# Mutational analysis of a minibinder against a CheX-like domain

The target was a chemotaxis phosphatase CheX-like domain-containing protein from a Gammaproteobacteria bacterium.

Target sequence: MSNFIIPKKLEVQQMLGMLYDGEIDVEESDVLSTDAGSKTRVAVYIDDNDQPVCACTCDFPFTAYAGGALTKIPKAGAEEAANNGDFSEMMLSNLNEVMNICSRLFMSSKTPHLRLDKTYGTPDEAPETVTGMLSGTLAKAGFQVKIDGYGSGKLSFVAT

Starting binder sequence: MTEEERREREVNERFKEEERERYEELRREFEEKAGDDPDTWDEEAFHLADLRKAVARVLEGLER

This is the structural model for those sequences.
Amino acid sequence: MSNFIIPKKLEVQQMLGMLYDGEIDVEESDVLSTDAGSKTRVAVYIDDNDQPVCACTCDFPFTAYAGGALTKIPKAGAEEAANNGDFSEMMLSNLNEVMNICSRLFMSSKTPHLRLDKTYGTPDEAPETVTGMLSGTLAKAGFQVKIDGYGSGKLSFVAT
Amino acid sequence: MTEEERREREVNERFKEEERERYEELRREFEEKAGDDPDTWDEEAFHLADLRKAVARVLEGLER
């Protein structure tokens, strides 16, 4: 019923592996909650009609470790951000590049095109169009991502 | 070539073009922030340079 692809763990591992020098290890995990009050970061993808159609979600450790590793931010600073949620502008800019690349994982010859629109620090910060999508019927997969030299965090994919 | 293969190539080519545009956007942003003398670059200029390298690595991987 989904109009988009939900990737398998090997596809996630291969795509993320292009971003980093070190090893990326991906295992299936629970899907991150997007309920009100959650600390889940939400990257929203839009179709050619500018409608929200997919999202990637991630936790504090993924934001810090994936964002930190992309430009080799020191591990100690990434660990601190992973624990307290105080991300630097560099980490967030880096995370946006990670989420931009992840857009490809939703697409195939049979899907519409999509592109990254905007990332929200929590679902509570998102407009109703986004939270309406997140409340609907979605295909979902969750992953635990280990980033060599840094640490592990959670990344989930959801699609209409 | 099958219709499905053609459509898949179109998906890949559009995605690569969008990544090339992102790479050039980062290049322009870097040039706005940095002069020709690296001794004058601030932390943001070095970060943008590193981010461009990461995007370039992805573009190279997508050429398969």
């Amino acid at each position: 019923m989904s109009n988009f692809i939900i990737p398998k763990k090997l596809e996630v591992q291969q795509m993320l592996g292009m971003l980093y020098d070190g090893e990326i290890d991906v295992e299936e995990s629970d899907v991150l909650s997007t309920d009100a009050g959650s600390k889940t970061r939400v990257a929203v993808y839009i179709d050619d009609n500018d409608q929200p159609v997919c999202a990637c979600t991630c936790d504090f450790p993924f934001t810090a470790y994936a964002g930190g590793a992309l430009t080799k931010i020191p591990k100690a600073g990434a660990e601190e951000a992973a624990n307290n949620g105080d991300f630097s502008e560099m980490m967030l800019s880096n995370l946006n590049e990670v989420m931009n690349i992840c857009s490809r994982l939703f697409m195939s010859s049979k899907t519409p095109h999509l592109r990254l629109d905007k990332t929200y620090g929590t679902p509570d910060e998102a407009p109703e169009t986004v939270t309406g999508m997140l409340s609907g019927t979605l295909a979902k997969a969750g992953f635990q991502v280990k980033i060599d030299g840094y640490g592990s965090g959670k990344l989930s994919f959801v699609a209409t | 070539m099958t219709e499905e293969e053609r459509r898949e190539r179109e998906v890949n080519e559009r995605f690569k073009e969008e990544e090339r545009e992102r790479y050039e956007e980062l290049r322009r942003e870097f040039e706005e922030k940095a002069g020709d003398d690296p001794d004058t670059w601030d932390e943001e200029a070095f970060h943008l340079a590193d981010l461009r390298k990461a995007v370039a690595r992805v573009l190279e991987g997508l050429e398969r």

All structures and effects on binding described here were computed, and none was tested experimentally.

Design 1. Val11Tyr with His47Asn was predicted to be strongly deleterious relative to the starting binder. On binder helix 1, Tyr11 replaced a marginal contact with packing against target Met107, Ser108 and Ser109 and a hydrogen bond to the Met107 backbone. On helix 2, Asn47 added a hydrogen bond to target Thr71. However, binder Glu8 lost its salt bridge to target Arg104.

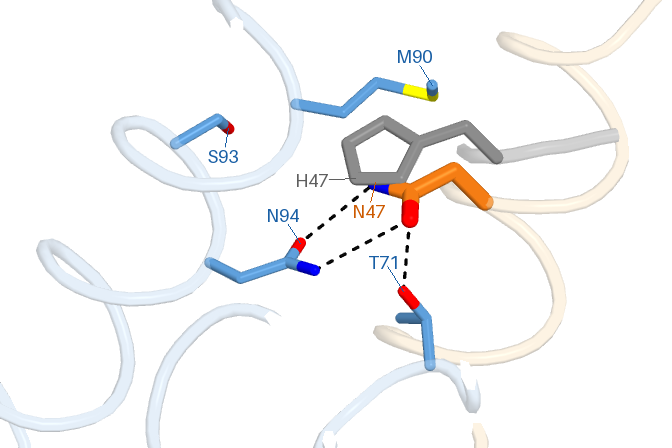
His47Asn beside target Thr71, Met90, Ser93 and Asn94, with the old side chain in gray, the new one in orange and target residues in blue. Dashes in these pictures mark polar contacts in a single prediction; the discussion ignores those that don't recur across predictions.

Design 2. Val11Tyr with Val55Tyr was also predicted to be strongly deleterious. Tyr55, on helix 2, gained hydrogen bonds to target Glu97 and Asn100. Tyr11 lay as before, and the Glu8 salt bridge again disappeared, as did binder Arg7's packing on target Ser109. The shared tyrosine may have crowded helix 1 against this target loop.

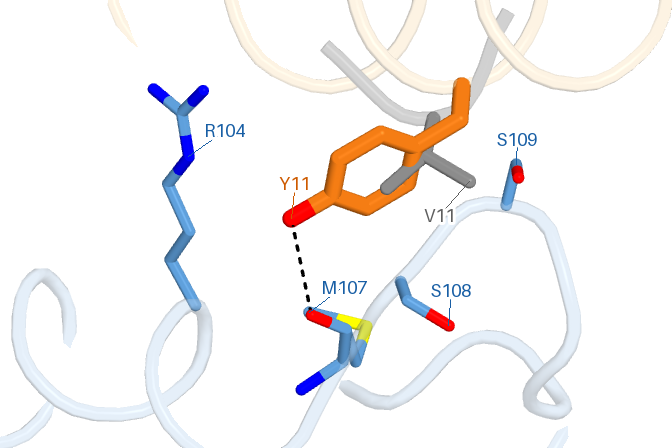
Val11Tyr with target Arg104, Met107, Ser108 and Ser109.

Design 3. Combining Phe15Leu and Leu62Glu was predicted to be strongly deleterious, and no reliable complex emerged. Binder Phe15 had rested on target Ile101 and Arg104, whereas Leu62 had only grazed target Met18. Loss of the broad aromatic surface was a plausible, though not isolated, cause.

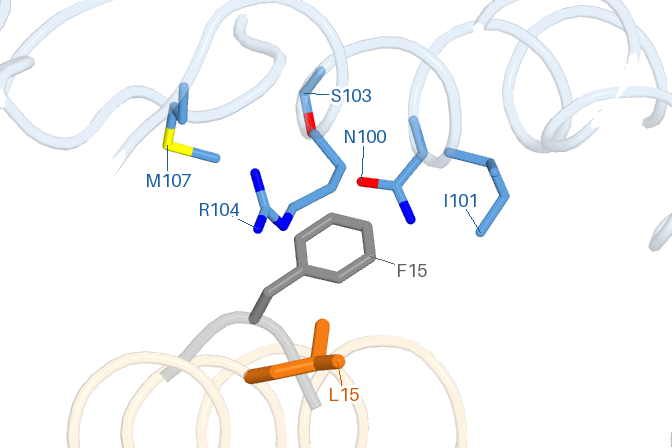
Phe15Leu overlaid on the earlier pose, with target Asn100, Ile101, Ser103, Arg104 and Met107.

Design 4. For Arg14Val with Arg22Phe, the predicted effect was strongly deleterious, with no dependable binding position. These helix 1 arginines had formed salt bridges with target Asp48 and Glu97, respectively, which neither uncharged replacement could supply.

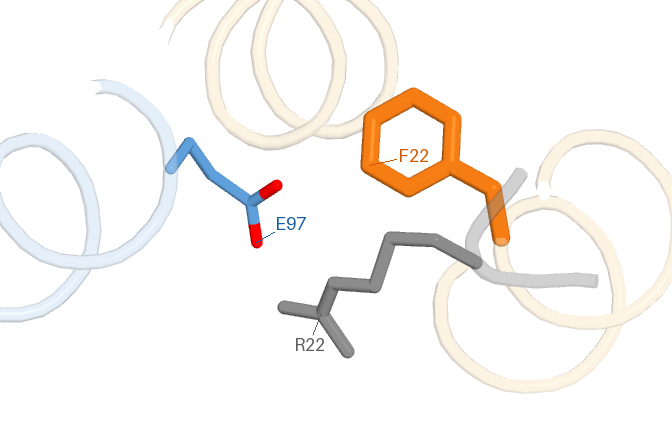
Arg22Phe overlaid on the earlier pose, with target Glu97.

Design 5. Asn12Asp with Glu17Arg was predicted to be neutral and was not retained. Asp12 turned a hydrogen bond with target Arg104 into a salt bridge, while binder position 17 stayed clear of the target. The added charge pair brought no evident gain, perhaps because binder Glu8 already paired with that arginine.

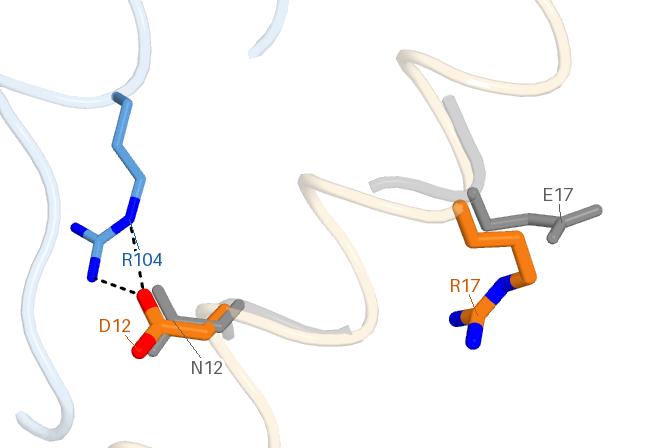
Asn12Asp and Glu17Arg, with target Arg104.

Design 6. The mutations Glu4Arg and Arg57Val were predicted to be strongly deleterious together. Position 4 remained peripheral, near target Ser109. Val57 gave up arginine's salt bridge to target Asp21 and hydrogen bond to the target Leu19 backbone. Binder Leu51 and Val58 also lost packing on target Leu70 and Met18, respectively, suggesting that helix 2 sat less snugly.

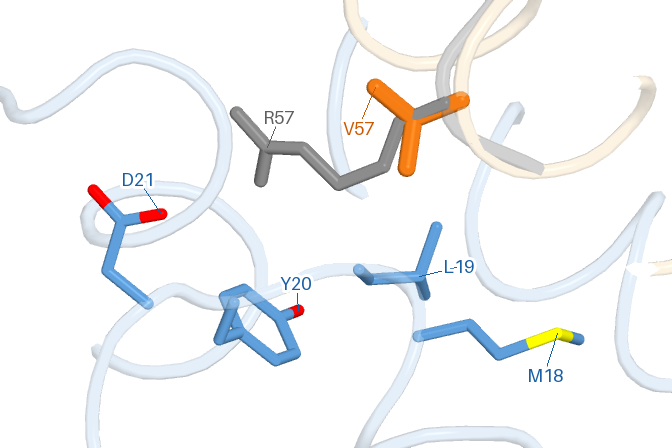
Arg57Val with target Met18, Leu19, Tyr20 and Asp21.

Design 7. Glu4Leu with Leu62Phe was predicted to be deleterious. Leu4 only brushed the target, while Phe62, near the end of helix 2, reached target Met15, Met18 and Arg104. Binder Arg57 lost its salt bridge and Val58 its Met18 contact, so the larger ring may have gained packing at its neighbors' expense.

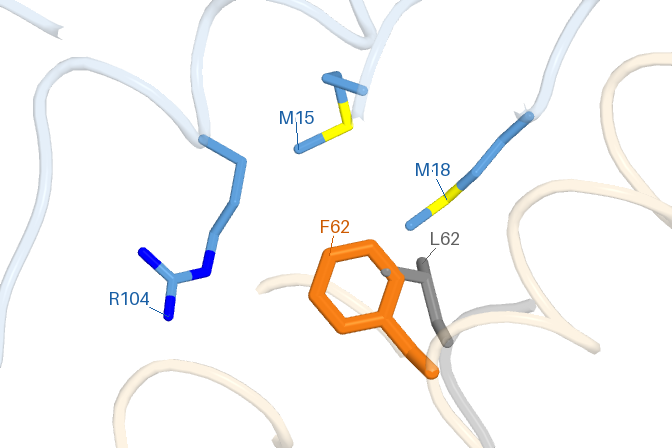
Leu62Phe with target Met15, Met18 and Arg104.

Design 8. Phe15Met with Glu43Gly was predicted to be strongly deleterious, leaving the binder's placement uncertain. Flexible methionine may have been a poor substitute for the ring against target Ile101 and Arg104. Glycine removed a side chain that had contacted target Met90 and could also have weakened helix 2.

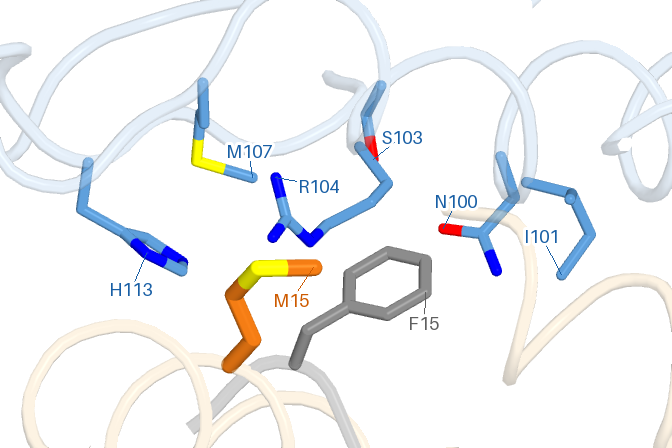
Phe15Met overlaid on the earlier pose, with target Asn100, Ile101, Ser103, Arg104, Met107 and His113.

Design 9. Together, Arg14Val and Leu51Gln were predicted to be strongly deleterious, and the binder adopted a different pose. Val14 made no lasting contact where arginine had engaged target Asp48 and His113. Gln51 lay against target Met15, away from leucine's site at target Leu70, Asn94 and Glu97. Losing both a charge pair and a nonpolar contact may have unseated the binder.

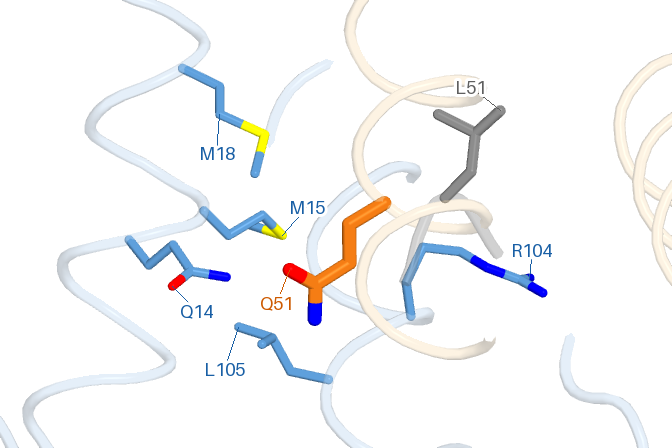
Leu51Gln with the old binder overlaid on the new pose, beside target Gln14, Met15, Met18, Arg104 and Leu105.

Design 10. Arg7Asn with Glu19Lys was predicted to be deleterious. Asn7 still touched target Ser109, and Lys19 kept glutamate's hydrogen bond to target Asn100 and packing on Ile101. Apart from lost packing between binder Leu51 and target Leu70, the contacts offered little explanation.

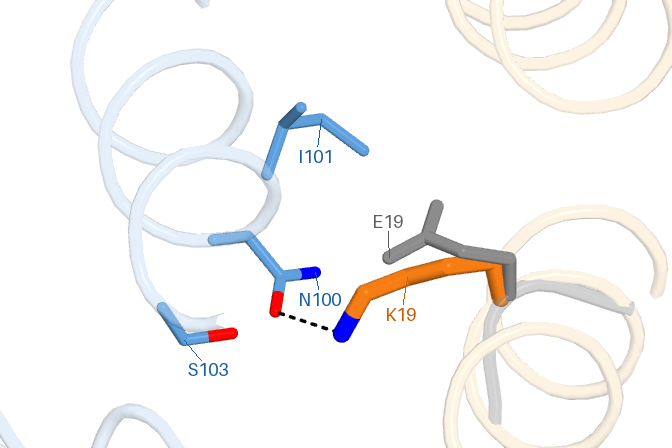
Glu19Lys with target Asn100, Ile101 and Ser103.

Design 11. Glu43Asp with Val55Tyr was predicted to be beneficial and became the running best. The shorter Asp43 no longer reached target Met90. Where valine had scarcely met target Glu97, Tyr55 packed against Glu97 and Ile101 and hydrogen-bonded to Glu97 and Asn100. A ring tipped with a hydroxyl suits this mixed surface and probably supplied the gain, although the mutation was not tested alone. Binder Leu51 meanwhile exchanged contacts with target Asn94 and Glu97 for one with Thr71.

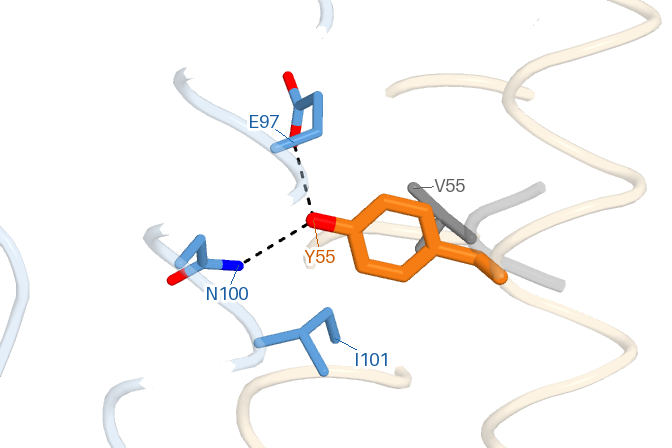
Val55Tyr with target Glu97, Asn100 and Ile101.

Design 12. Added to the new running best, Glu19Lys and Arg57Met were predicted to be neutral and were not kept. Lys19 again preserved the contacts with target Asn100 and Ile101. Met57 lost arginine's polar bonds and its packing on target Tyr20, so these appeared dispensable in this combination. Their loss alone might therefore not explain design 6.

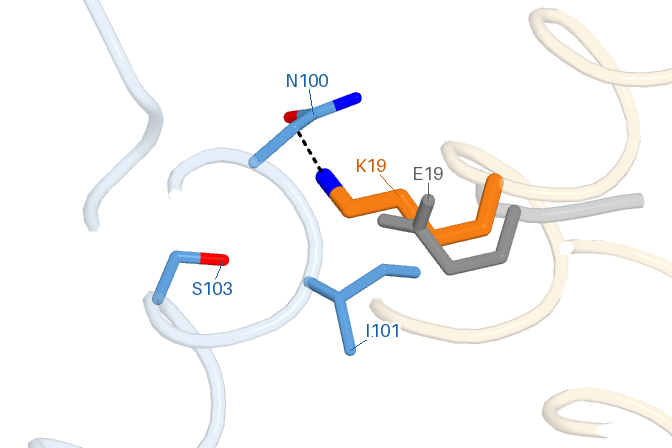
Glu19Lys beside target Asn100, Ile101 and Ser103.

Design 13. The predicted effect of Arg14Gln with Glu19His was strongly deleterious. Gln14 lost the salt bridge to target Asp48 and only skimmed His113. His19 retained the hydrogen bond to target Asn100 but not the packing on Ile101. As with valine, the missing positive charge at binder position 14 was a likely contributor.

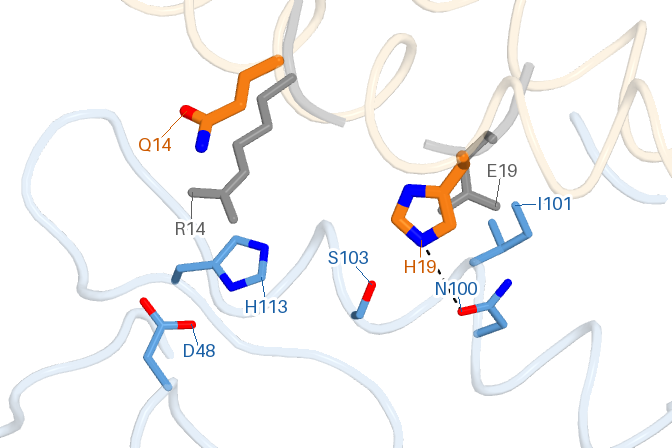
Glu19His and Arg14Gln with target Asp48, Asn100, Ile101, Ser103 and His113.

Design 14. His47Tyr with Asp50Asn was predicted to be deleterious. Tyr47 kept histidine's contacts with target Thr71, Met90 and Asn94 and added packing on Asn94, while Asn50 still touched Thr71. Binder Leu51 switched from target Thr71 to Glu97. Extra bulk or the lost negative charge may have mattered, but the contacts did not settle which.

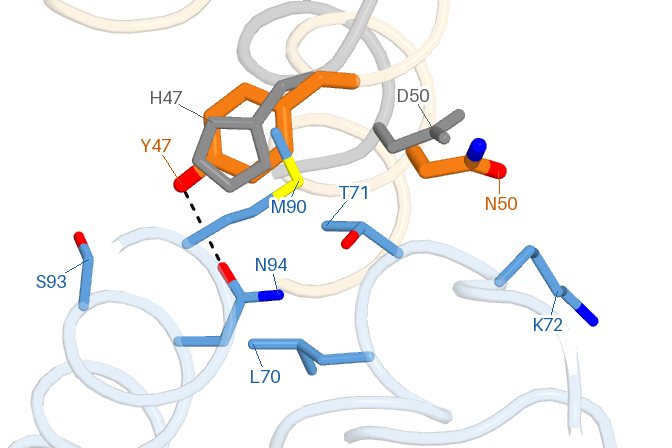
His47Tyr and Asp50Asn with target Leu70, Thr71, Lys72, Met90, Ser93 and Asn94.

Design 15. Introducing Glu8Thr and Val58Thr was predicted to be deleterious. Short, uncharged Thr8 lost both the salt bridge to target Arg104 and the hydrogen bond to the Ser109 backbone. Thr58 kept contact with target Met18 and Ile101 but not Leu19, and its hydroxyl probably suited this nonpolar patch poorly.

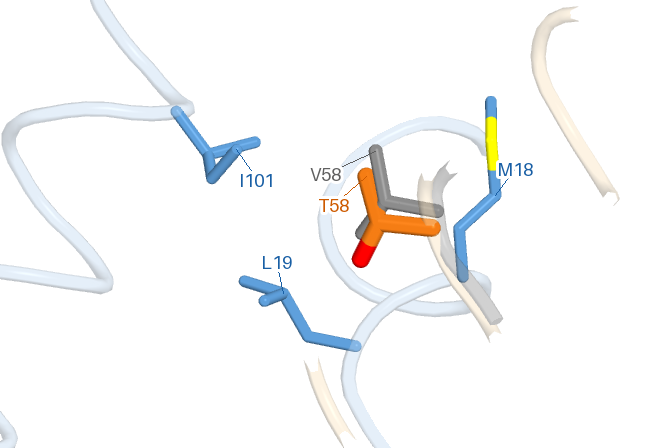
Val58Thr with target Met18, Leu19 and Ile101.

Design 16. Phe15Ile with Asp50Met was predicted to be strongly deleterious. Met50 added packing on target Lys72. Ile15 touched target Arg104 and Met107 but no longer Ile101. Binder Glu8 and Asn12 lost their bonds to Arg104, which paired with binder Glu19 instead. The phenylalanine ring may have helped to organize this network.

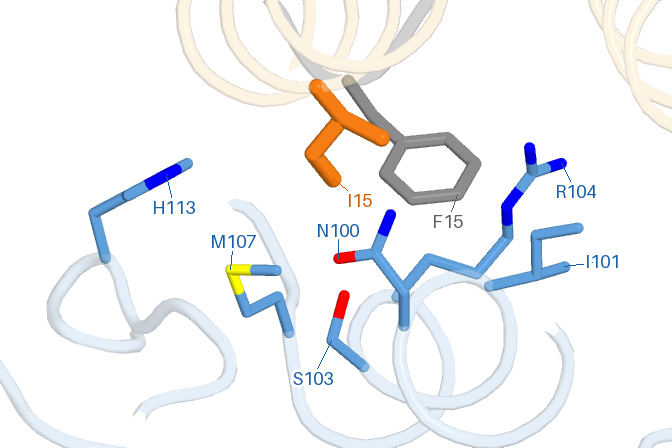
Phe15Ile with target Asn100, Ile101, Ser103, Arg104, Met107 and His113.

Design 17. Glu24Asp with His47Asn was predicted to be beneficial, and both mutations were retained. Position 24 had no stable target contact before or after. The compact amide of Asn47 kept histidine's packing on target Thr71 and Met90 and its hydrogen bond to Asn94, and added one to Thr71, a plausible source of the gain. Binder Leu51 also regained contact with target Glu97. This outcome further implicated Val11Tyr in design 1.

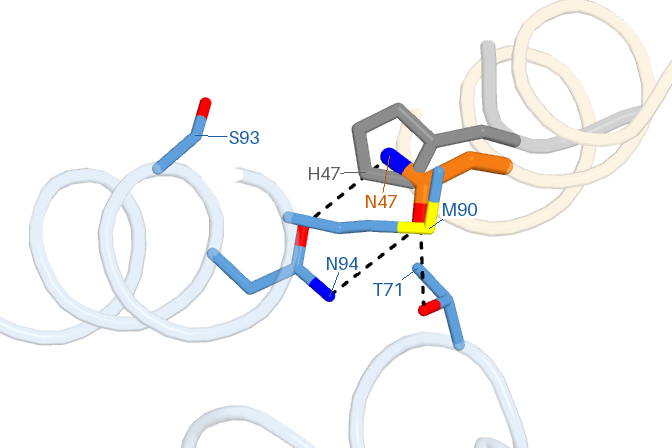
His47Asn with target Thr71, Met90, Ser93 and Asn94.

Design 17 was the best overall, carrying Glu24Asp, Glu43Asp, His47Asn and Val55Tyr. Its interface was modeled with confidence, and the mutations were jointly predicted to be beneficial relative to the starting binder.

Final binder sequence: MTEEERREREVNERFKEEERERYDELRREFEEKAGDDPDTWDDEAFNLADLRKAYARVLEGLER

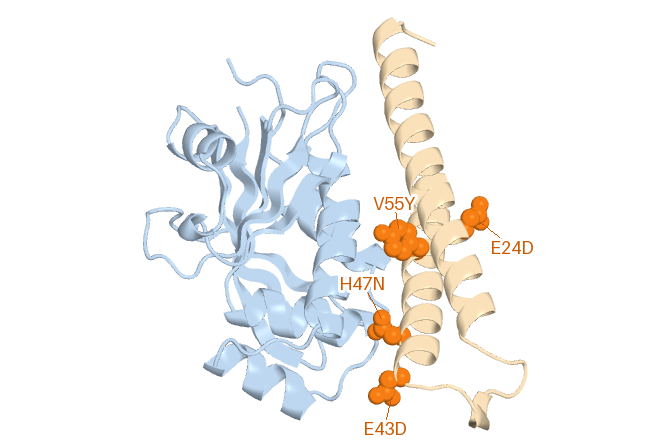
The final complex, with the target in pale blue, the binder in pale orange and side chains differing from the start as orange spheres.

Although paired mutations left individual contributions uncertain, the predictions favored a binder engaging this target through both helices. On helix 1, they favored aromatic Phe15 against target Ile101 and Arg104, positively charged Arg14 opposite target Asp48, and acidic Glu8 paired with Arg104. On helix 2, they favored a compact amide at position 47 between target Thr71 and Asn94, and tyrosine at position 55 reaching target Glu97 and Asn100. Nonpolar Leu51 and Val58 suited target Leu70 and the Met18, Leu19 and Ile101 patch, respectively. Binder positions 19 and 57 tolerated long replacements in one combination.

The predictions disfavored designs that replaced Phe15 or Arg14, broke the Glu8 salt bridge, made position 51 or 58 polar, or placed a bulky ring at position 11, 47 or 62. Added contacts appeared useful only when the interactions around target Arg104 and Asp48 survived.